Designing a Small Binder for a Grass Ubiquitin-Like-Specific Protease

The surface covered by the binder consists of an exposed strand edge and largely hydrophobic helical patches on either side. It belongs to putative ubiquitin-like-specific protease 1B from Pooideae, possibly a single domain of that protein.

Target: MFLLQICLPVNYENIHWYVVNVNPEERLIQVLDSMRKQTKNFKKAHPELQNMLKGMEAHLDVTSRHDCEKSDSWPDYAVNSWPVQVVKNVPQQKDGISCGLYALKNMANWIGHELSQNFTQADIDKFRKELPALIVDSPLNEEPRKQQEK

Starting binder, 70 residues: RVVIILIDPDGKMYPVSQELAILYIAAEMLAKENPEKKEKYKKLSERIRKEIRRRSRRSTSSVLRAILRQ

Computed backbone of the complex, before any changes:
Amino acid sequence: MFLLQICLPVNYENIHWYVVNVNPEERLIQVLDSMRKQTKNFKKAHPELQNMLKGMEAHLDVTSRHDCEKSDSWPDYAVNSWPVQVVKNVPQQKDGISCGLYALKNMANWIGHELSQNFTQADIDKFRKELPALIVDSPLNEEPRKQQEK
Amino acid sequence: RVVIILIDPDGKMYPVSQELAILYIAAEMLAKENPEKKEKYKKLSERIRKEIRRRSRRSTSSVLRAILRQ
Repeated sequence: MFLLQICLPVNYENIHWYVVNVNPEERLIQVLDSMRKQTKNFKKAHPELQNMLKGMEAHLDVTSRHDCEKSDSWPDYAVNSWPVQVVKNVPQQKDGISCGLYALKNMANWIGHELSQNFTQADIDKFRKELPALIVDSPLNEEPRKQQEK
Repeated sequence: RVVIILIDPDGKMYPVSQELAILYIAAEMLAKENPEKKEKYKKLSERIRKEIRRRSRRSTSSVLRAILRQ
């Protein structure tokens, strides 16, 4: 069985990171939000999500006009019409500052219906302490040519 | 199978590795959390975004079309 998903970290107004998963198998737009368990009309309150889905659908519309570009695994390309589900069973942050780390953990572990590896606020606190070392050791912390060798 | 995409403010979509996505978001967060090192982390964030753009020179439609053919 071939499972394709598109995972997008999204930032609401430069203050809140969350994750959007486009799931064609379920015909769903799944929202993984560490500060929002369930909201009615989530899409209406999030212009950034509205714009992303409109843009994605517009580009997919071009693809749908070519028979050789069609995918058997997608139910349709009208992603802006797909239901938006705020996923209830994702970890909720207990502070006001960790949304980016929760988004990263959700992005890394979401498999379409659950987290492959659950995590807690304590795991997030540990991850936060490790980030400066991860950045210092990264080739990206140096000249760009090291990422482009050759 | 999961494809990770970052979106520019103008709506253009870039496929990214999990490693680059982690570094980008971490740099953005650390800039906000550490005012004394804000410029260091903002410069890193900018370098990561430039590298993401450099690695993905395809149009958004081309990126999505390639994803759909799988």

All structures here are predicted, and each effect comes from comparing computed interface scores rather than from measurement. Every variant mutates the template, meaning the best binder so far, initially the starting sequence.

1. Problem: What does Q18P+L20A do in the binder's first helix, where Q18 touches target A108 and L20 touches target L140?

Solution: The variant scores below the template. P18 has no steady contact, A20 only grazes L140, and binder I4 and A21 lose target M107. Proline may disturb the helix, while alanine offers less packing surface.

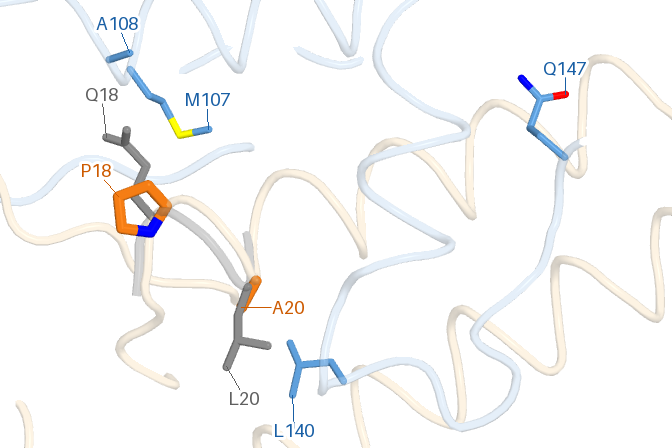
Q18P+L20A near target M107, A108 and L140, with old side chains gray, new ones orange and target residues blue. Here and below, any dashes link polar atoms that lie close in one sampled model; only those that persist from model to model count as bonds in the text.

2. Problem: Binder M13, on the second strand, rests against target M56, and terminal Q70 against target F2. How does M13L+Q70I fare?

Solution: It underperforms in silico. L13 makes no lasting contact, and I70 shifts to target L4. Branched leucine may lack methionine's reach, though the terminal mutation could also contribute.

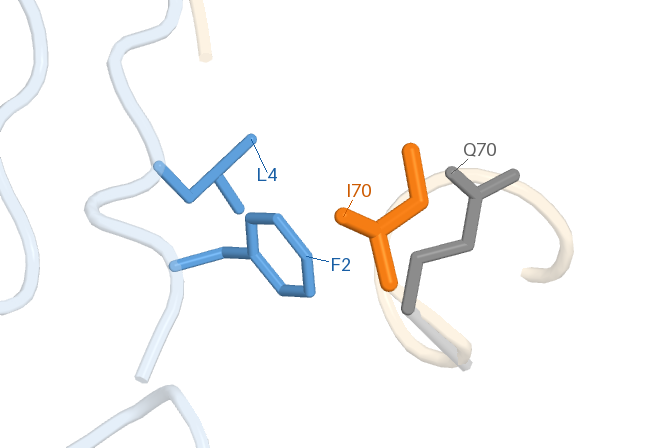
Q70I beside target F2 and L4.

3. Problem: On the binder's first strand, I7 meets target L8 and M52; in its third helix, S61 hydrogen-bonds to target H59. What follows from I7F+S61L?

Solution: The pair is predicted to destabilize the complex. F7 keeps only M52, and L61 lies against target V62. Leucine cannot replace serine's side-chain hydrogen bond, a plausible but unisolated cause.

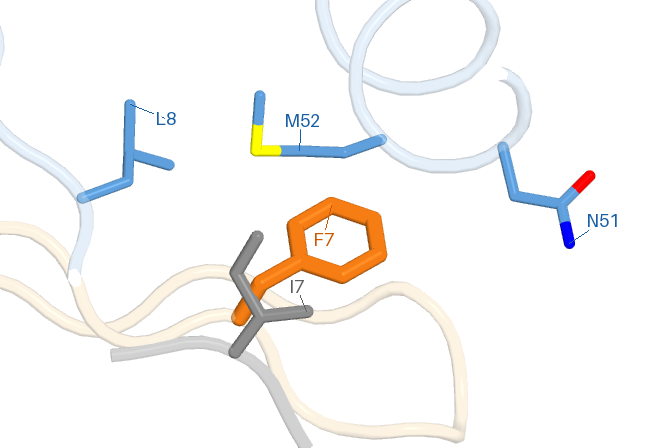
I7F with target L8, N51 and M52.

4. Problem: What happens with I4V+L64S, given that first-strand I4 contacts target M107 and third-helix L64 contacts target H59?

Solution: The score is essentially unchanged, so the template stays. V4 still reaches M107, while S64 retains H59 and hydrogen-bonds to target T63. That polar contact may compensate for the smaller side chain.

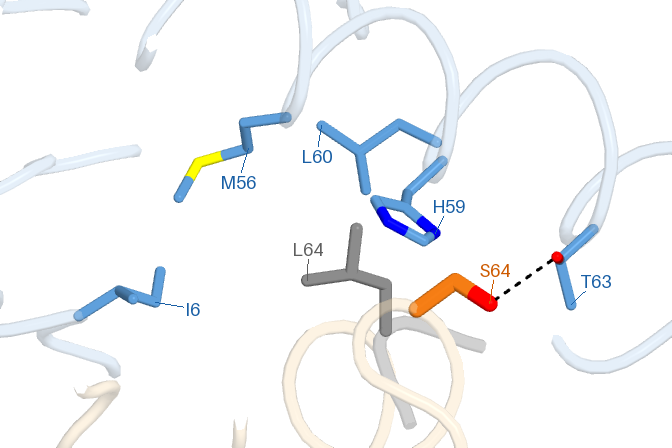
L64S among target M56, H59, L60 and T63.

5. Problem: In the binder's second helix, L44 leans on target I135 and R55 has no regular partner. What is the effect of L44K+R55Q?

Solution: The mutations are predicted to diminish binding. K44 still touches I135 and hydrogen-bonds to its backbone; Q55 remains unengaged. A charge may suit this greasy patch poorly, but the contacts alone do not explain the decline.

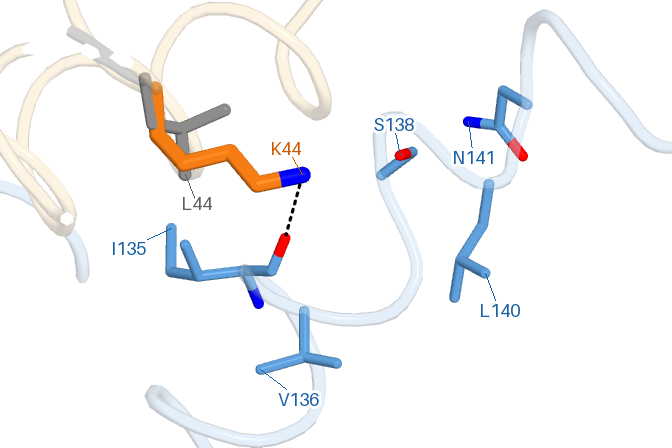
L44K near target I135, S138 and L140.

6. Problem: Second-helix R47 hydrogen-bonds to the backbone of target L140, and third-helix L68 nestles among target L60, T63, W74 and Y77. How does R47V+L68H compare?

Solution: It scores level with the template and is not kept. V47 packs against L140, while H68 leaves the aromatic residues and hydrogen-bonds to T63. New contacts apparently offset those surrendered.

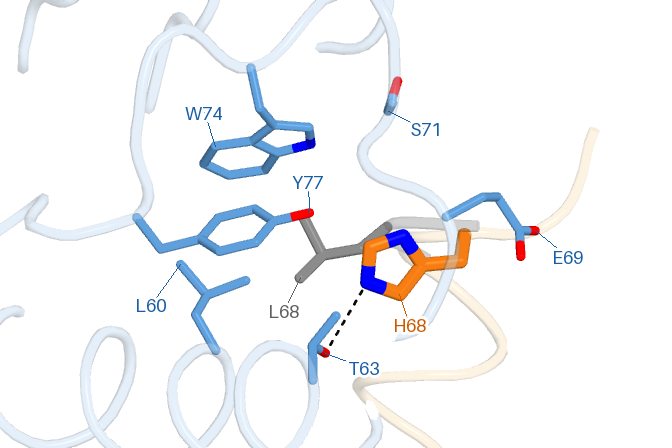
L68H with target L60, T63, W74 and Y77.

7. Problem: What comes of E33Y+R55T, when first-helix E33 forms a salt bridge with target R128 and binder R55 has no stable contact?

Solution: This variant underperforms in silico. Y33 gives up the bridge and settles against target I97, while T55 finds no partner. The cost could lie in tyrosine's fit, the missing charge pair or an indirect effect of replacing R55.

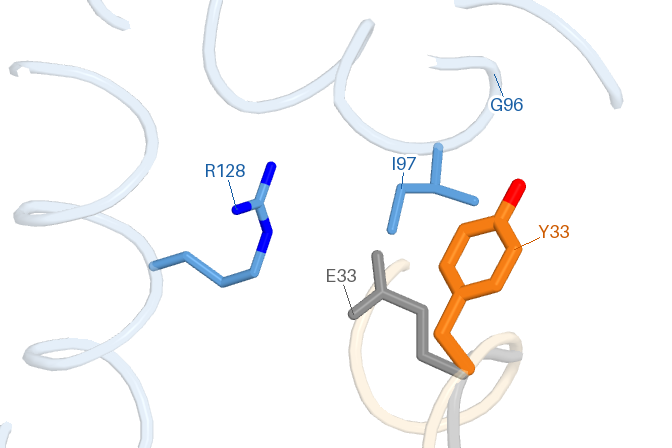
E33Y near target G96, I97 and R128.

8. Problem: First-helix I25 sits among target P9, W17, G100 and L104. What does I25L+R55T do, again replacing the unengaged binder R55?

Solution: It scores far below the template. L25 loses G100, binder L23 loses target L134, and T55 stays free. Variant 7 shares R55T and falls less, suggesting that this pocket prefers isoleucine's shape, with its branch close to the backbone.

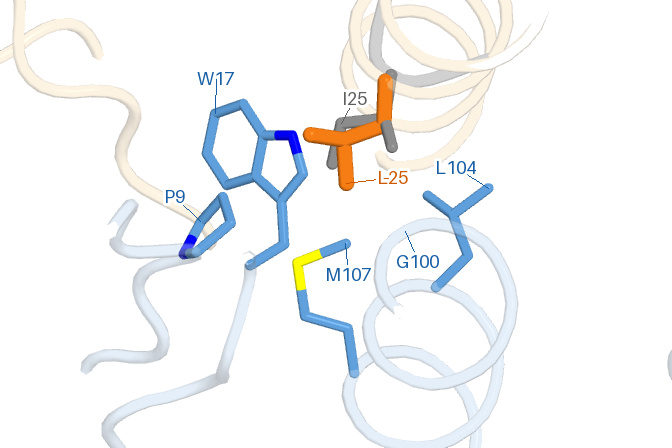
I25L among target P9, W17, G100 and L104.

9. Problem: First-strand I5 pairs with the backbone of target C7 and touches target I6 and L8; first-helix L30 only brushes target L131 and I135. What about I5L+L30F?

Solution: The pair is predicted to stabilize the complex and becomes the template. L5 preserves the strand contacts, while F30 packs against target L131, P132 and I135. The larger ring probably fills spare hydrophobic space, although neither mutation is tested alone.

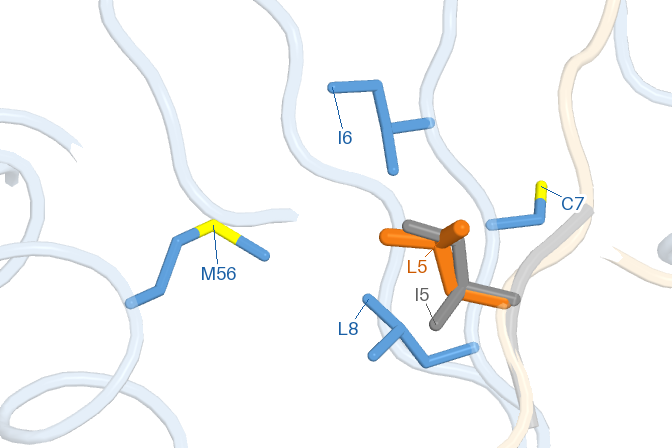
I5L alongside target I6, C7 and L8.

10. Problem: Binder I7 now touches target M52, and binder L64 touches target H59 and L60. Where does I7Y+L64M land?

Solution: Predicted binding holds steady, and the template stands. Y7 keeps M52 and hydrogen-bonds to the backbone of target N51; M64 keeps only L60. Both positions seem to accommodate different side chains.

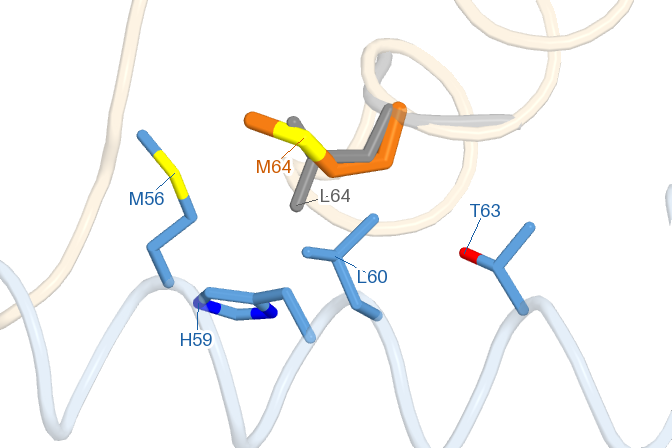
L64M near target M56, H59 and L60.

11. Problem: With binder I7 against target M52 and binder E33 bridging to target R128, what does I7F+E33I change?

Solution: The score barely moves, so neither mutation is adopted. F7 retains M52, I33 contacts target I97, and binder R47 gains a salt bridge with target E143. The R128 bridge thus looks dispensable here, and F7 is not always accompanied by a penalty.

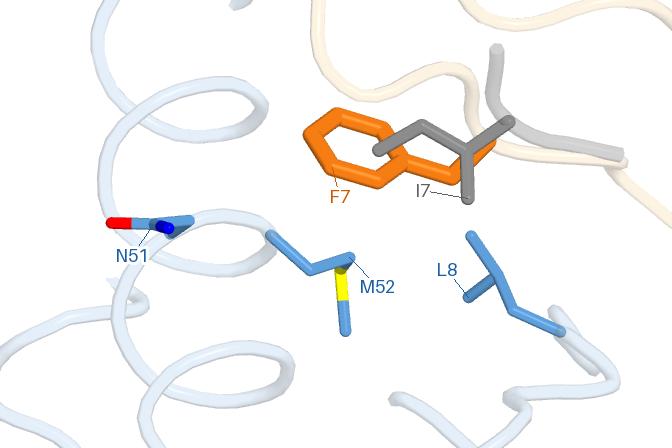
I7F beside target L8, N51 and M52.

12. Problem: First-helix L23 lies on target L134, I135 and S138, and third-helix R65 on target T63. How does L23Y+R65M perform?

Solution: It matches the template in silico without replacing it. Y23 exchanges I135 for target P139, and M65 adds target C68. The packing appears rearranged with little net benefit.

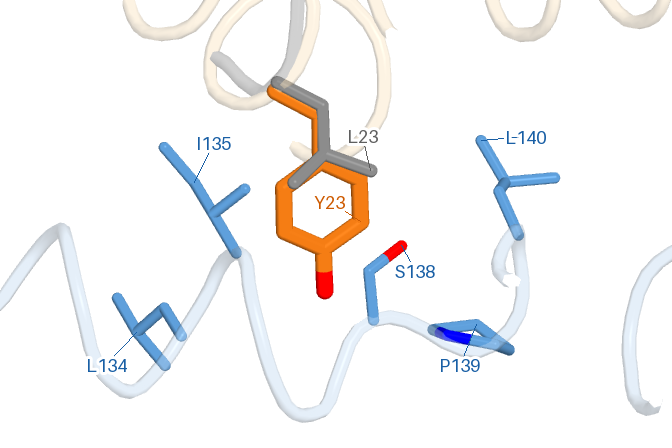
L23Y with target L134, I135, S138 and P139.

13. Problem: Second-helix K40 has no consistent target contact, while binder L68 meets target L60, W74 and Y77. What results from K40F+L68I?

Solution: The variant outperforms the template in silico and takes its place. F40 reaches target I135 and N141, while I68 keeps leucine's partners. Extending the hydrophobic cover around I135 is the likelier explanation, but a better fit from I68 cannot be excluded.

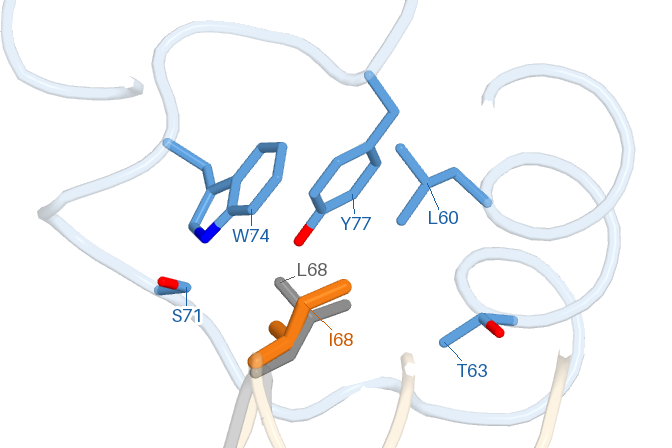
L68I among target L60, W74 and Y77.

14. Problem: First-strand V3 makes backbone hydrogen bonds with target Q5 and C7, and binder Q18 touches target A108. What does V3I+Q18M bring?

Solution: There is no appreciable change in score, and the template remains. I3 preserves the pairing and adds target L4, M18 adds target M107, and binder I7 loses target L8. That loss may cancel the extra packing.

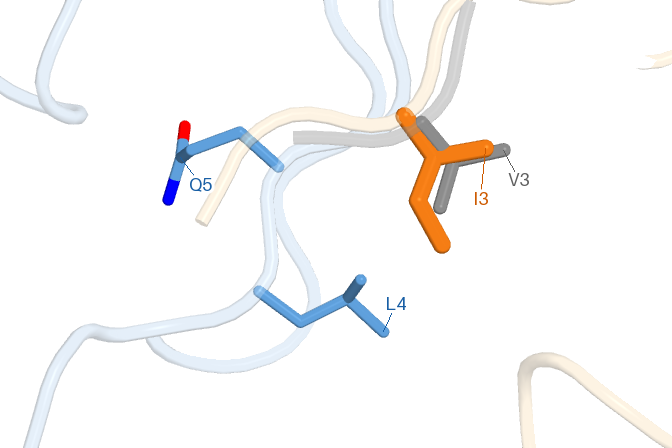
V3I next to target L4 and Q5.

15. Problem: Binder L20 now only skims target L140, and binder I68 rests on target L60, W74 and Y77. What is the outcome of L20I+I68A?

Solution: The variant scores about even and is set aside. I20 remains marginal; A68 loses L60 but keeps both aromatics and makes a backbone hydrogen bond to target S71. Bulk at position 68 seems optional.

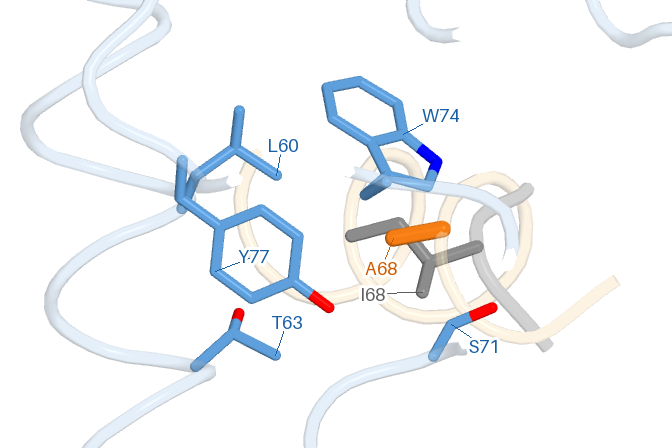
I68A with target L60, S71, W74 and Y77.

16. Problem: Binder L5 lies along target I6, C7 and L8, while binder M13 contacts target M52 and M56. What happens under L5M+M13D?

Solution: The pair is predicted to destabilize the complex severely. M5 maintains the strand contacts, but D13 holds neither methionine. A short, charged side chain probably suits this nonpolar patch badly, consistent with the lost contact in variant 2, though M5 may share responsibility.

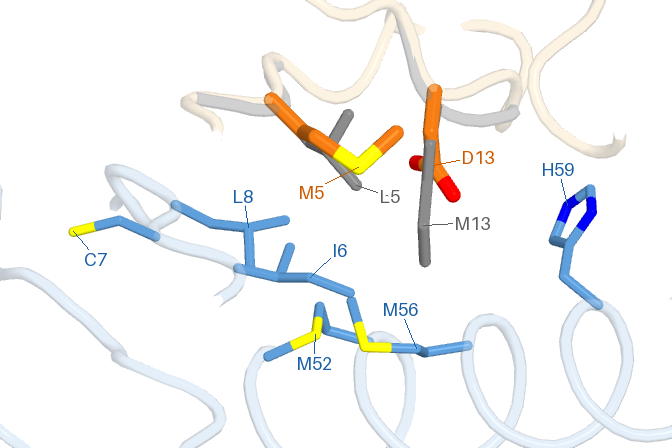
L5M+M13D near target I6, L8, M52 and M56.

17. Problem: First-helix A26 touches target L131, and third-helix R69 forms a salt bridge with target D67. How does A26V+R69K turn out?

Solution: Predicted binding is much the same, leaving the template in place. V26 adds target I135, and K69 bridges to target D67 and E69. However, binder I22 loses target F127 and binder L23 loses I135, so valine may simply displace its neighbours.

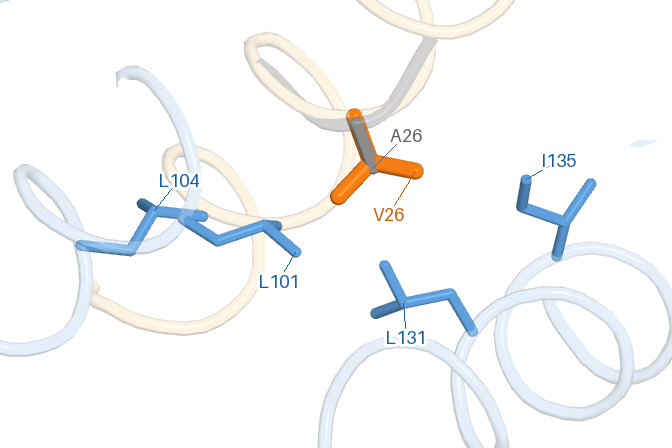
A26V among target L101, L104, L131 and I135.

The best design overall is variant 13, carrying I5L+L30F+K40F+L68I. It scores above the starting binder, and its interface is predicted with confidence.

Final binder: RVVILLIDPDGKMYPVSQELAILYIAAEMFAKENPEKKEFYKKLSERIRKEIRRRSRRSTSSVLRAIIRQ

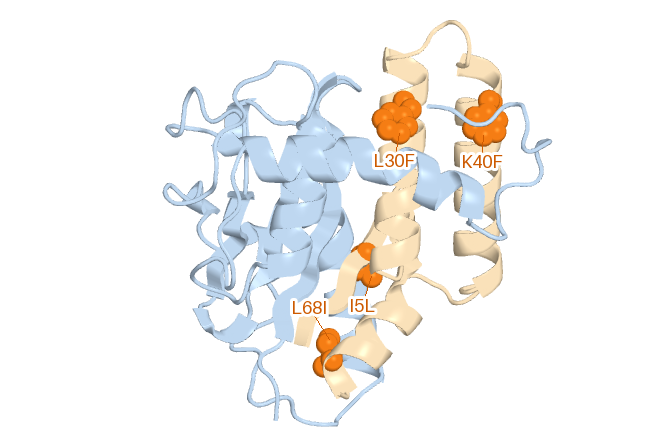
The final complex, with the target pale blue, the binder pale orange and side chains that differ from the start as orange spheres.

What does this target want? The predictions favor a binder strand whose positions 1, 3 and 5 pair with the backbone of target L3, Q5 and C7. Around it, they favor shape-matched hydrophobic side chains: methionine at binder 13 against target M52 and M56, and isoleucine at binder 25 between target P9, W17, G100 and L104. Both improvements place phenylalanine near target I135, at binder 30 and 40, alongside L23 and L44. The third helix covers target H59 and L60, with S61 supplying a hydrogen bond, while binder positions 64 and 68 accept varied substitutes.

Since all mutations come in pairs, individual preferences remain inferences. The predictions chiefly discourage aspartate at binder 13 and leucine at 25. More tentatively, they disfavor leucine at 13 or 61, proline at 18, lysine at 44 and tyrosine at 33. Binder R55 is also worth keeping, because every variant replacing it scores lower despite its lack of steady target contact.